The target is a ricin B lectin domain-containing protein from Mycena.

Target sequence: MAACIAQTLLLIMNFQGHVLDVANSVGPPVIGQTPNSPAPTSNQKWDPIPISGNYIFQAALGNKPPFFLSYAGSASGSSALFAQATAPGGSTQFAVNCVNNTAGYIIEPTSGAALTGWPAESGSTITPVTFETLTNRPEQIWSFVPT

Starting minibinder: MKLLKEQKLSFQGMKIKISLKEENGKKIIEVEIDDKNKKSDEELIEIGQKLAVLLAKKEGVFKDVEVKVKNVLKGKIIATDDDLEELKNKYFKN

All structures and binding effects described here are computed predictions, not measurements.

Problem 1. Binder S10, on the first strand, makes a backbone hydrogen bond with target P119. True or false: the S10Y variant is predicted to bind less tightly than the starting design.

Solution. True, predicted binding is far weaker, so the start remains the working design. The binder adopts a different pose, with Y10 only grazing target A72, G73, S74 and Q84. A bulky ring probably cannot fit where the strand meets the target loop.

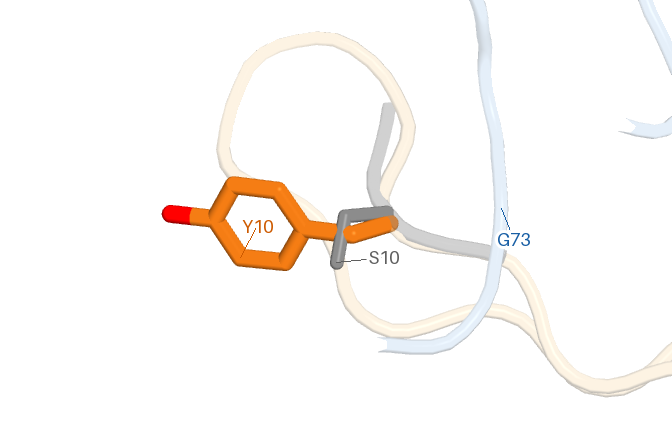
S10Y near target G73, with the old binder laid onto the new pose, the old side chain gray, the new one orange and the target blue. In every panel, a dashed line is a polar contact in that particular model; a bond that most other predictions lack is treated as absent in the text.

Problem 2. Binder loop residue Q12 touches target W118 and hydrogen-bonds to E132. Binder K50, on the first helix, meets target F82 and bonds to the A80 backbone. In which direction does Q12D+K50S push predicted binding?

Solution. Nowhere; it stays about level, and the working design stands. D12 has no lasting contact, while S50 still meets target F82. The lost hydrogen bonds appear dispensable.

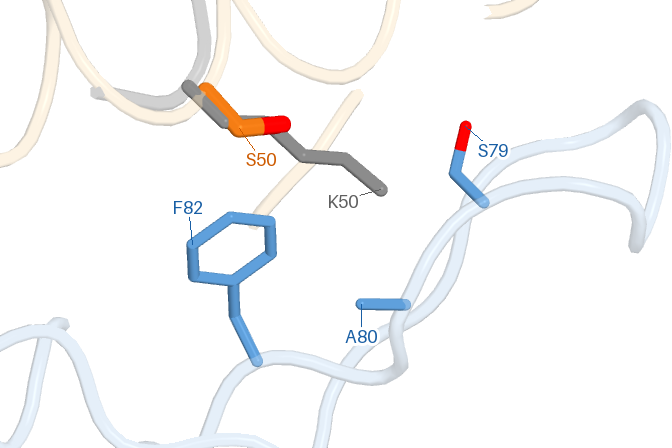
K50S beside target S79, A80 and F82.

Problem 3. On the binder's first strand, Q7 touches target S124 and I126 and hydrogen-bonds to T125, while F11 nestles among target F82, W118, P128 and T130. Evaluate Q7R+F11I: is it modelled as a better binder, a worse one, or equivalent?

Solution. A far worse binder in the model, and both edits are dropped. It cannot be placed reliably, so no contacts explain the result. Losing an aromatic ring from a largely nonpolar patch is a plausible cause, but R7 may share the blame.

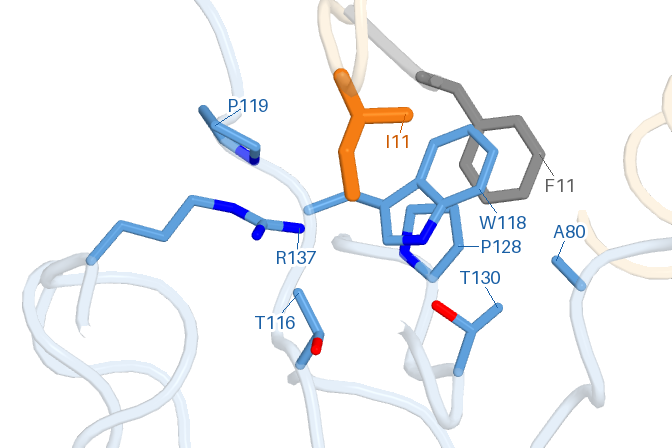
F11I with target W118, P119, P128 and T130.

Problem 4. Binder Q7 lies against target S124 and I126 and bonds to T125, and its strand neighbour L9 rests on target P128. Is the Q7L+L9F variant expected to lose affinity?

Solution. No, it gains predicted affinity and becomes the working design. L7 keeps the packing without the hydrogen bond, F9 rests on target P128, and binder K58 gains a hydrogen bond to target Q33. Aromatic rings stack well on proline, which may explain the gain, though this round does not separate the edits.

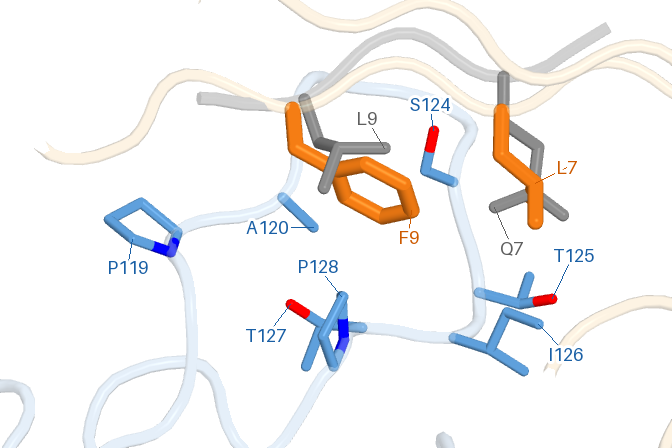
Q7L+L9F along target S124, T125, I126 and P128.

Problem 5. Binder S10 now hydrogen-bonds to target E121, and binder F11 meets target T116, W118, P119 and E132. True or false: S10D+F11P is predicted to bind less tightly than the working design.

Solution. True, by a wide predicted margin, and it is set aside. D10 pairs with the target P119 backbone, and P11 reaches only target W118. Hydrogen bonds from binder Q12 and K58 to target E132 and Q33 vanish. Proline removes the aromatic ring and may distort the strand, while aspartate may repel target E121.

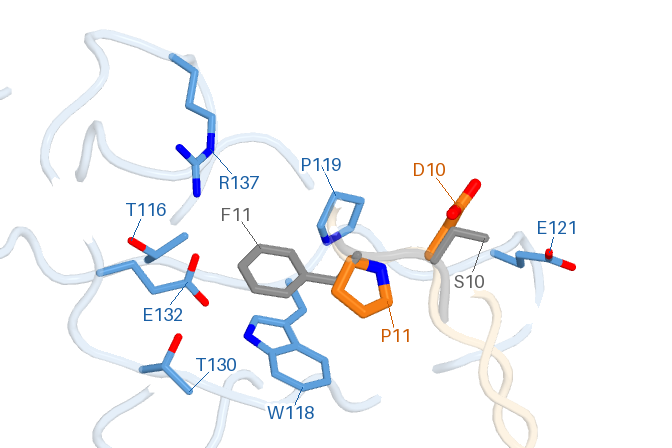
S10D+F11P near target W118, P119, E121 and E132.

Problem 6. On the binder's first helix, L54 contacts target I31, F82 and P128, and K57 leans on target P29. In which direction does L54M+K57S push computed binding?

Solution. Upward, and this becomes the working design. M54 contacts target I31 and P128, and S57 still touches target P29. No new contact accounts for the gain. Flexible methionine may fit the nonpolar surface more comfortably, or serine may be less costly to hold still than lysine.

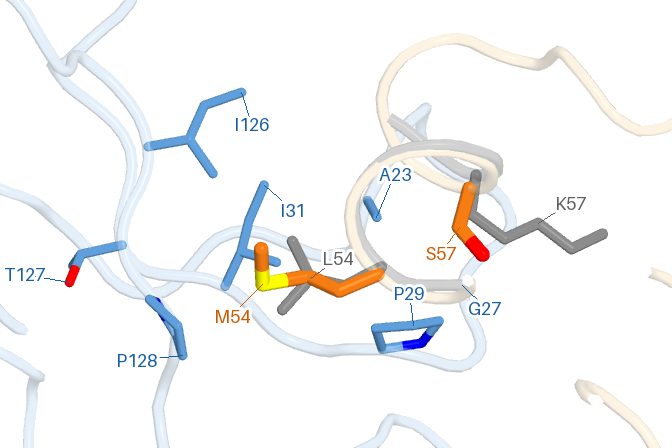
L54M+K57S facing target P29, I31 and P128.

Problem 7. Binder K58, on the first helix, touches target I31 and I126 and hydrogen-bonds to Q33. Binder loop residue F92 sits among target P28, P29, A72, F82 and Q84. Evaluate K58L+F92Y: better, worse, or equivalent in predicted binding?

Solution. Worse, so neither edit is kept. L58 retains only target I126, while Y92 keeps the old ring's neighbours. New contacts from binder S10 to target E121 and binder M54 to target P29 do not compensate. The cost could lie in leucine's reduced contact or in burying tyrosine's hydroxyl.

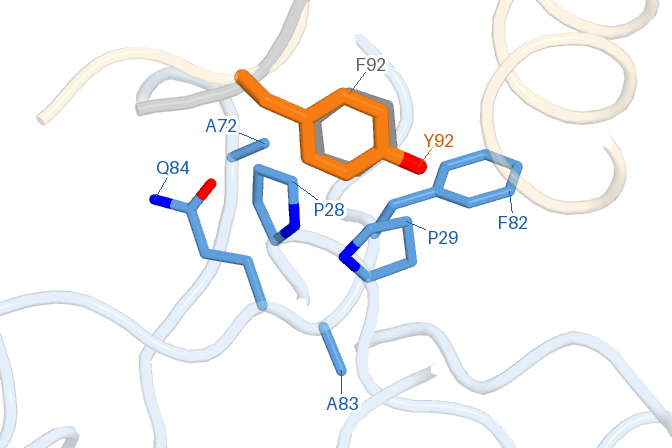
F92Y among target P28, P29, A72, F82 and Q84.

Problem 8. Binder K8, on the first strand, lies against target E121, and its backbone hydrogen-bonds to target E121 and S124. Does the K8H variant lose predicted affinity?

Solution. No, predicted affinity is preserved, and the working design keeps K8. H8 makes the same contacts, and binder S10 gains a hydrogen bond to target E121. Position 8 seems to work mainly through its backbone, which histidine supplies equally well.

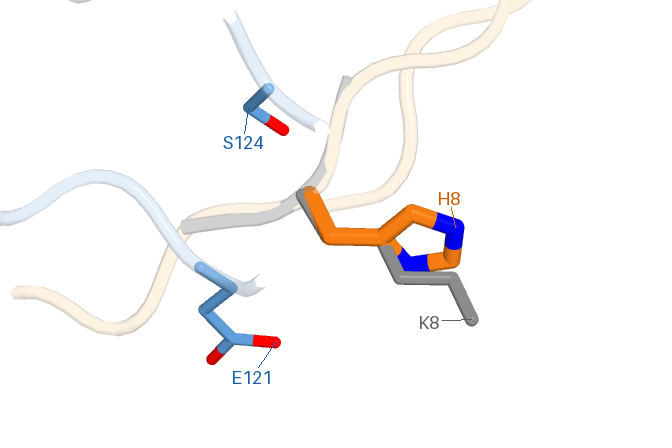
K8H beside target E121 and S124.

Problem 9. Binder E6, on the first strand, only brushes target S124, and binder K88, on the second helix, rests against target P28. True or false: E6Y+K88R is modelled to bind less tightly than the working design.

Solution. False; modelled binding is roughly equal, and the edits are not adopted. Y6 finds no stable partner, and R88 stays on target P28, probably because arginine offers a similar hydrocarbon stem. Target E121 gains a salt bridge with binder K8 and a hydrogen bond with binder S10, without evident benefit.

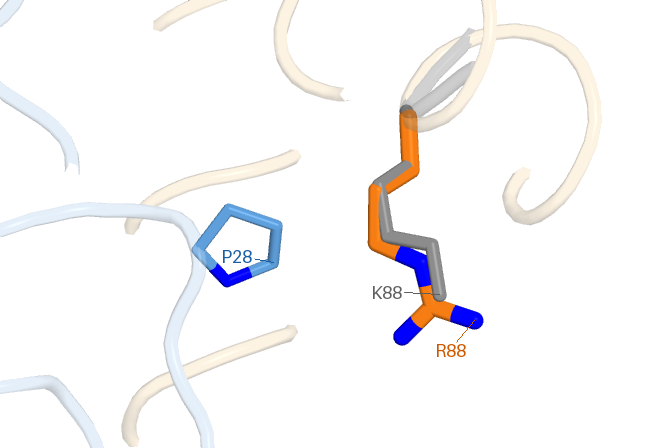
K88R next to target P28.

Problem 10. Binder F9 covers target A120, T127 and P128, while binder K50 meets target F82 and bonds to the A80 backbone. In which direction does F9E+K50V push predicted binding?

Solution. Steeply downward, and the pair is discarded. The pose shifts, leaving E9 skimming target A80 and L81 and V50 against target P29. Binder F11 loses target T116, and binder K58 its bond to target Q33. Since serine was tolerated at position 50, the likelier cause is a charge facing a mostly nonpolar patch at position 9.

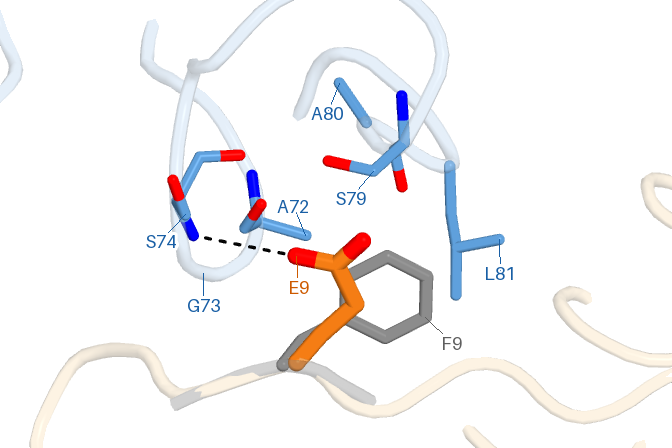
F9E near target A80 and L81, with the old binder laid onto the new pose.

Problem 11. Binder K8 holds target E121 and S124 through its backbone. Binder K93, in the terminal loop, touches target P28 and makes a backbone hydrogen bond to Q84. Evaluate K8R+K93T: better, worse, or equivalent as a predicted binder?

Solution. Equivalent, leaving the working design unchanged. R8 reproduces the lysine's contacts, while T93 scarcely reaches target P28 and Q84. Position 93 apparently contributes little.

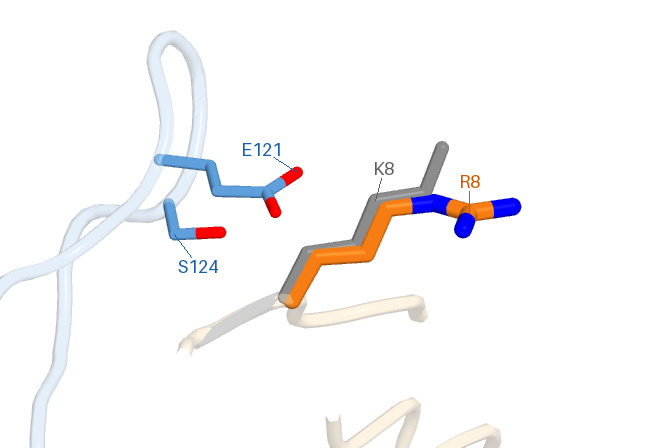
K8R beside target E121 and S124.

Problem 12. Binder K8 pairs with the target E121 backbone and bonds to S124, while binder K58 touches target I31 and I126 and bonds to Q33. Does K8H+K58W lose computed affinity?

Solution. No, computed affinity holds, though the edits are not carried forward. H8 loses the backbone pairing with target E121, which gains a hydrogen bond from binder S10. W58 covers target I31 and I126 without bonding to Q33. That bond thus seems optional, at least when a broad ring fills the space.

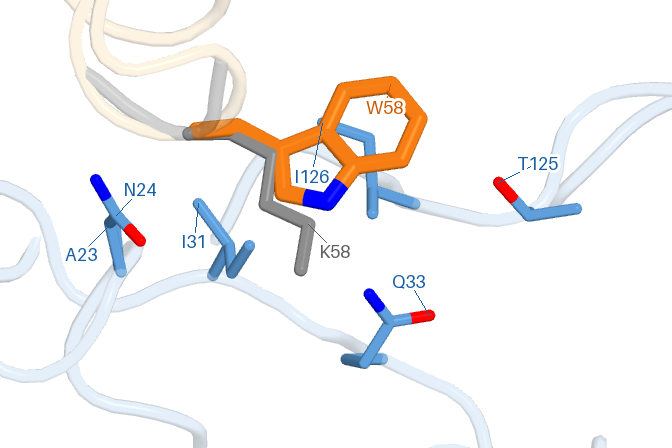
K58W with target I31, Q33 and I126.

Problem 13. On the binder's first helix, L51 presses against target F82, W118 and P128, and K58 spans target I31, Q33 and I126. True or false: L51A+K58I is expected to bind less tightly than the working design.

Solution. True, predicted binding weakens, and the edits are dropped. A51 hardly reaches target F82, I58 keeps target I31 and I126 but not Q33, and binder L7 leaves target S124. The Q33 bond was expendable in the previous round, so a gap left by alanine is a plausible cause, although isoleucine may contribute.

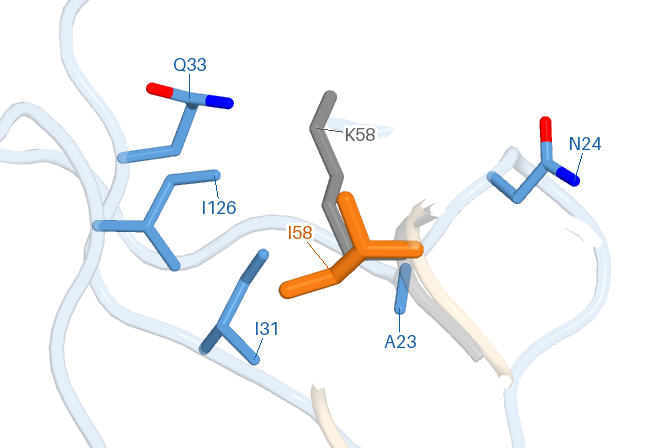
K58I with target I31, Q33 and I126.

Problem 14. In the binder's terminal loop, F92 is surrounded by target P28, P29, A72, F82 and Q84, and N94 just brushes target Q84. In which direction does F92Q+N94D push modelled binding?

Solution. Downward, so the working design stands. Q92 retains only target P28, D94 has no persistent contact, and binder K88 comes off target P28. Glutamine probably cannot replace a flat ring against prolines and phenylalanine, though the added charge is not tested separately.

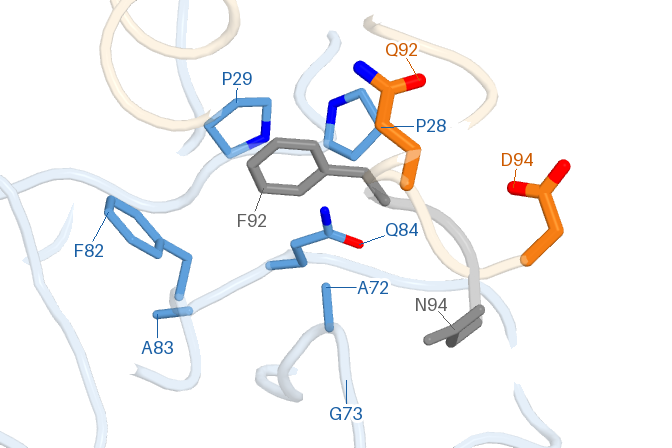
F92Q+N94D near target P28, P29, F82 and Q84.

Problem 15. Binder L7, on the first strand, lies against target S124 and I126. Evaluate L7Q, which restores the starting residue: better, worse, or equivalent in predicted binding?

Solution. Better, and it becomes the working design. Q7 keeps the packing and hydrogen-bonds to the backbone of target T125 and I126, which likely secures the strand. Binder S10 settles against target P119, binder F11 moves from target T116 and E132 to F82 and P128, and binder I16 leaves target W118. The result also suggests that L9F drove the gain in round 4.

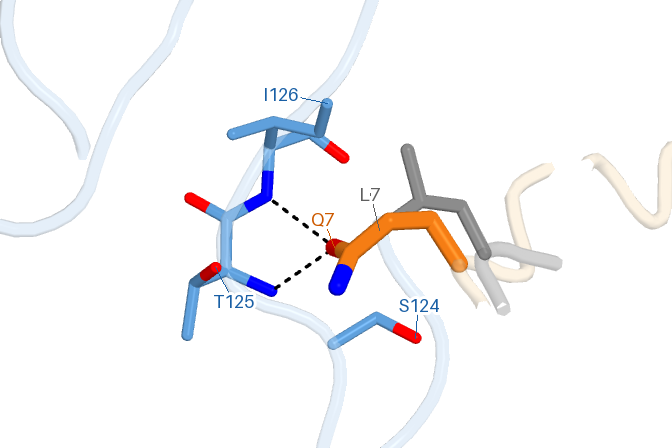
L7Q alongside target S124, T125 and I126.

Problem 16. Binder F9 rests on target P128, and binder M54 reaches from the helix to target I31, T127 and P128. Does F9R+M54V lose predicted affinity?

Solution. Yes, much predicted affinity is lost, and the variant is rejected. The pose shifts, neither new residue keeps a stable contact, and binder Q7 and K8 lose their hydrogen bonds to target S124, T125 and I126. As in round 10, charge at position 9 may be unwelcome, and valine may also be too short for position 54.

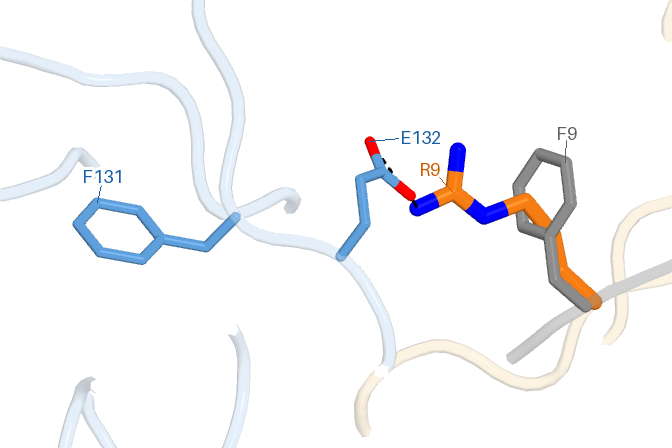
F9R with target F131 and E132, the old binder laid onto the new pose.

Problem 17. Binder F9 and K88 lean on target P128 and P28, respectively. True or false: F9N+K88R is computed to bind less tightly than the working design.

Solution. False; computed binding is about equal, and the working design stays. N9 touches target P119 and P128 and hydrogen-bonds to the backbone of target W118, P119 and I126, while R88 keeps target P28. Binder F11 swings back to target T116 and E132, and binder S10 trades packing against target P119 for a bond to E121. A small neutral amide may make up in hydrogen bonds what it loses in ring packing.

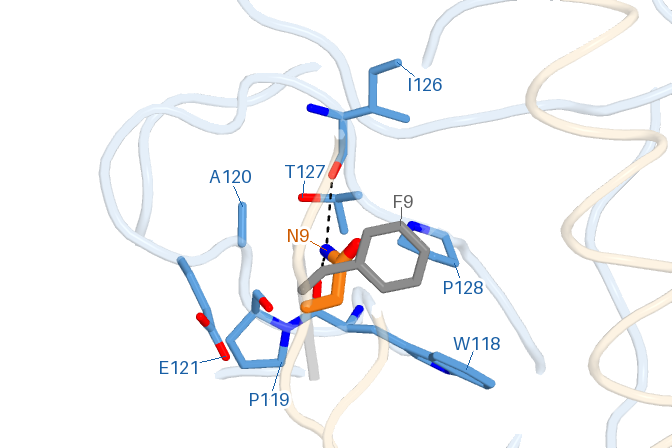
F9N among target W118, P119, I126 and P128.

Problem 18. Binder K58 touches target I31 and bonds to Q33, while binder F92 occupies the site lined by target P28, P29, A72, F82 and Q84. Does K58N+F92W lose modelled affinity?

Solution. No, modelled affinity is preserved, but the edits are not adopted. Both new residues keep their predecessors' contacts, and binder Q7 adds a hydrogen bond to target T125. Asparagine seemingly supplies enough polar contact, and tryptophan the aromatic face.

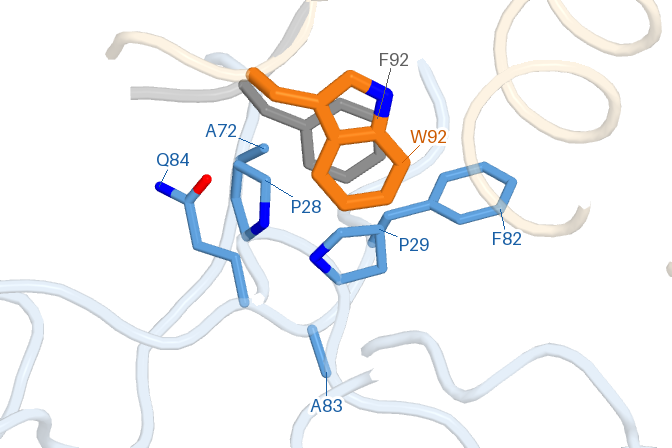
F92W among target P28, P29, A72, F82 and Q84.

The best design in the series comes from round 15. It differs from the start by L9F+L54M+K57S and is predicted to bind far better, with a confidently modelled interface.

Final sequence: MKLLKEQKFSFQGMKIKISLKEENGKKIIEVEIDDKNKKSDEELIEIGQKLAVMLASKEGVFKDVEVKVKNVLKGKIIATDDDLEELKNKYFKN

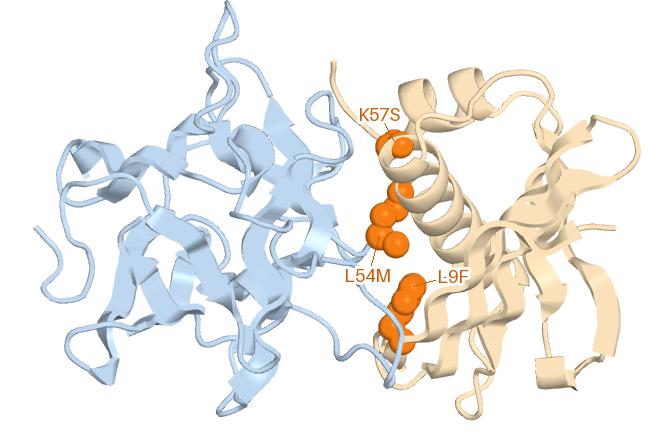
The final complex, with the target pale blue, the binder pale orange and the L9F+L54M+K57S side chains as orange spheres.

The predictions favor a binder whose first strand follows the target loop from W118 to P128. On that strand they favor glutamine at 7 to bond with the target backbone, a small serine at 10, and phenylalanine at 11 against target W118. Binder position 9 suits phenylalanine against target P128, with asparagine an apparent alternative.

Elsewhere on the binder, they favor nonpolar L51 and M54 over target F82, I31 and P128, with M54 accompanied by S57, and phenylalanine or tryptophan at 92 beside target P28 and P29. Binder position 58 accepts lysine, asparagine or tryptophan, and positions 6, 8, 12, 50, 88 and 93 each tolerate some change.

The predictions argue most directly against tyrosine at binder position 10 and leucine at 7. On the less certain evidence of paired edits, they also disfavor charge at 9, aspartate at 10, loss of the ring at 11 or 92, smaller side chains at 51 or 54, and leucine or isoleucine at 58.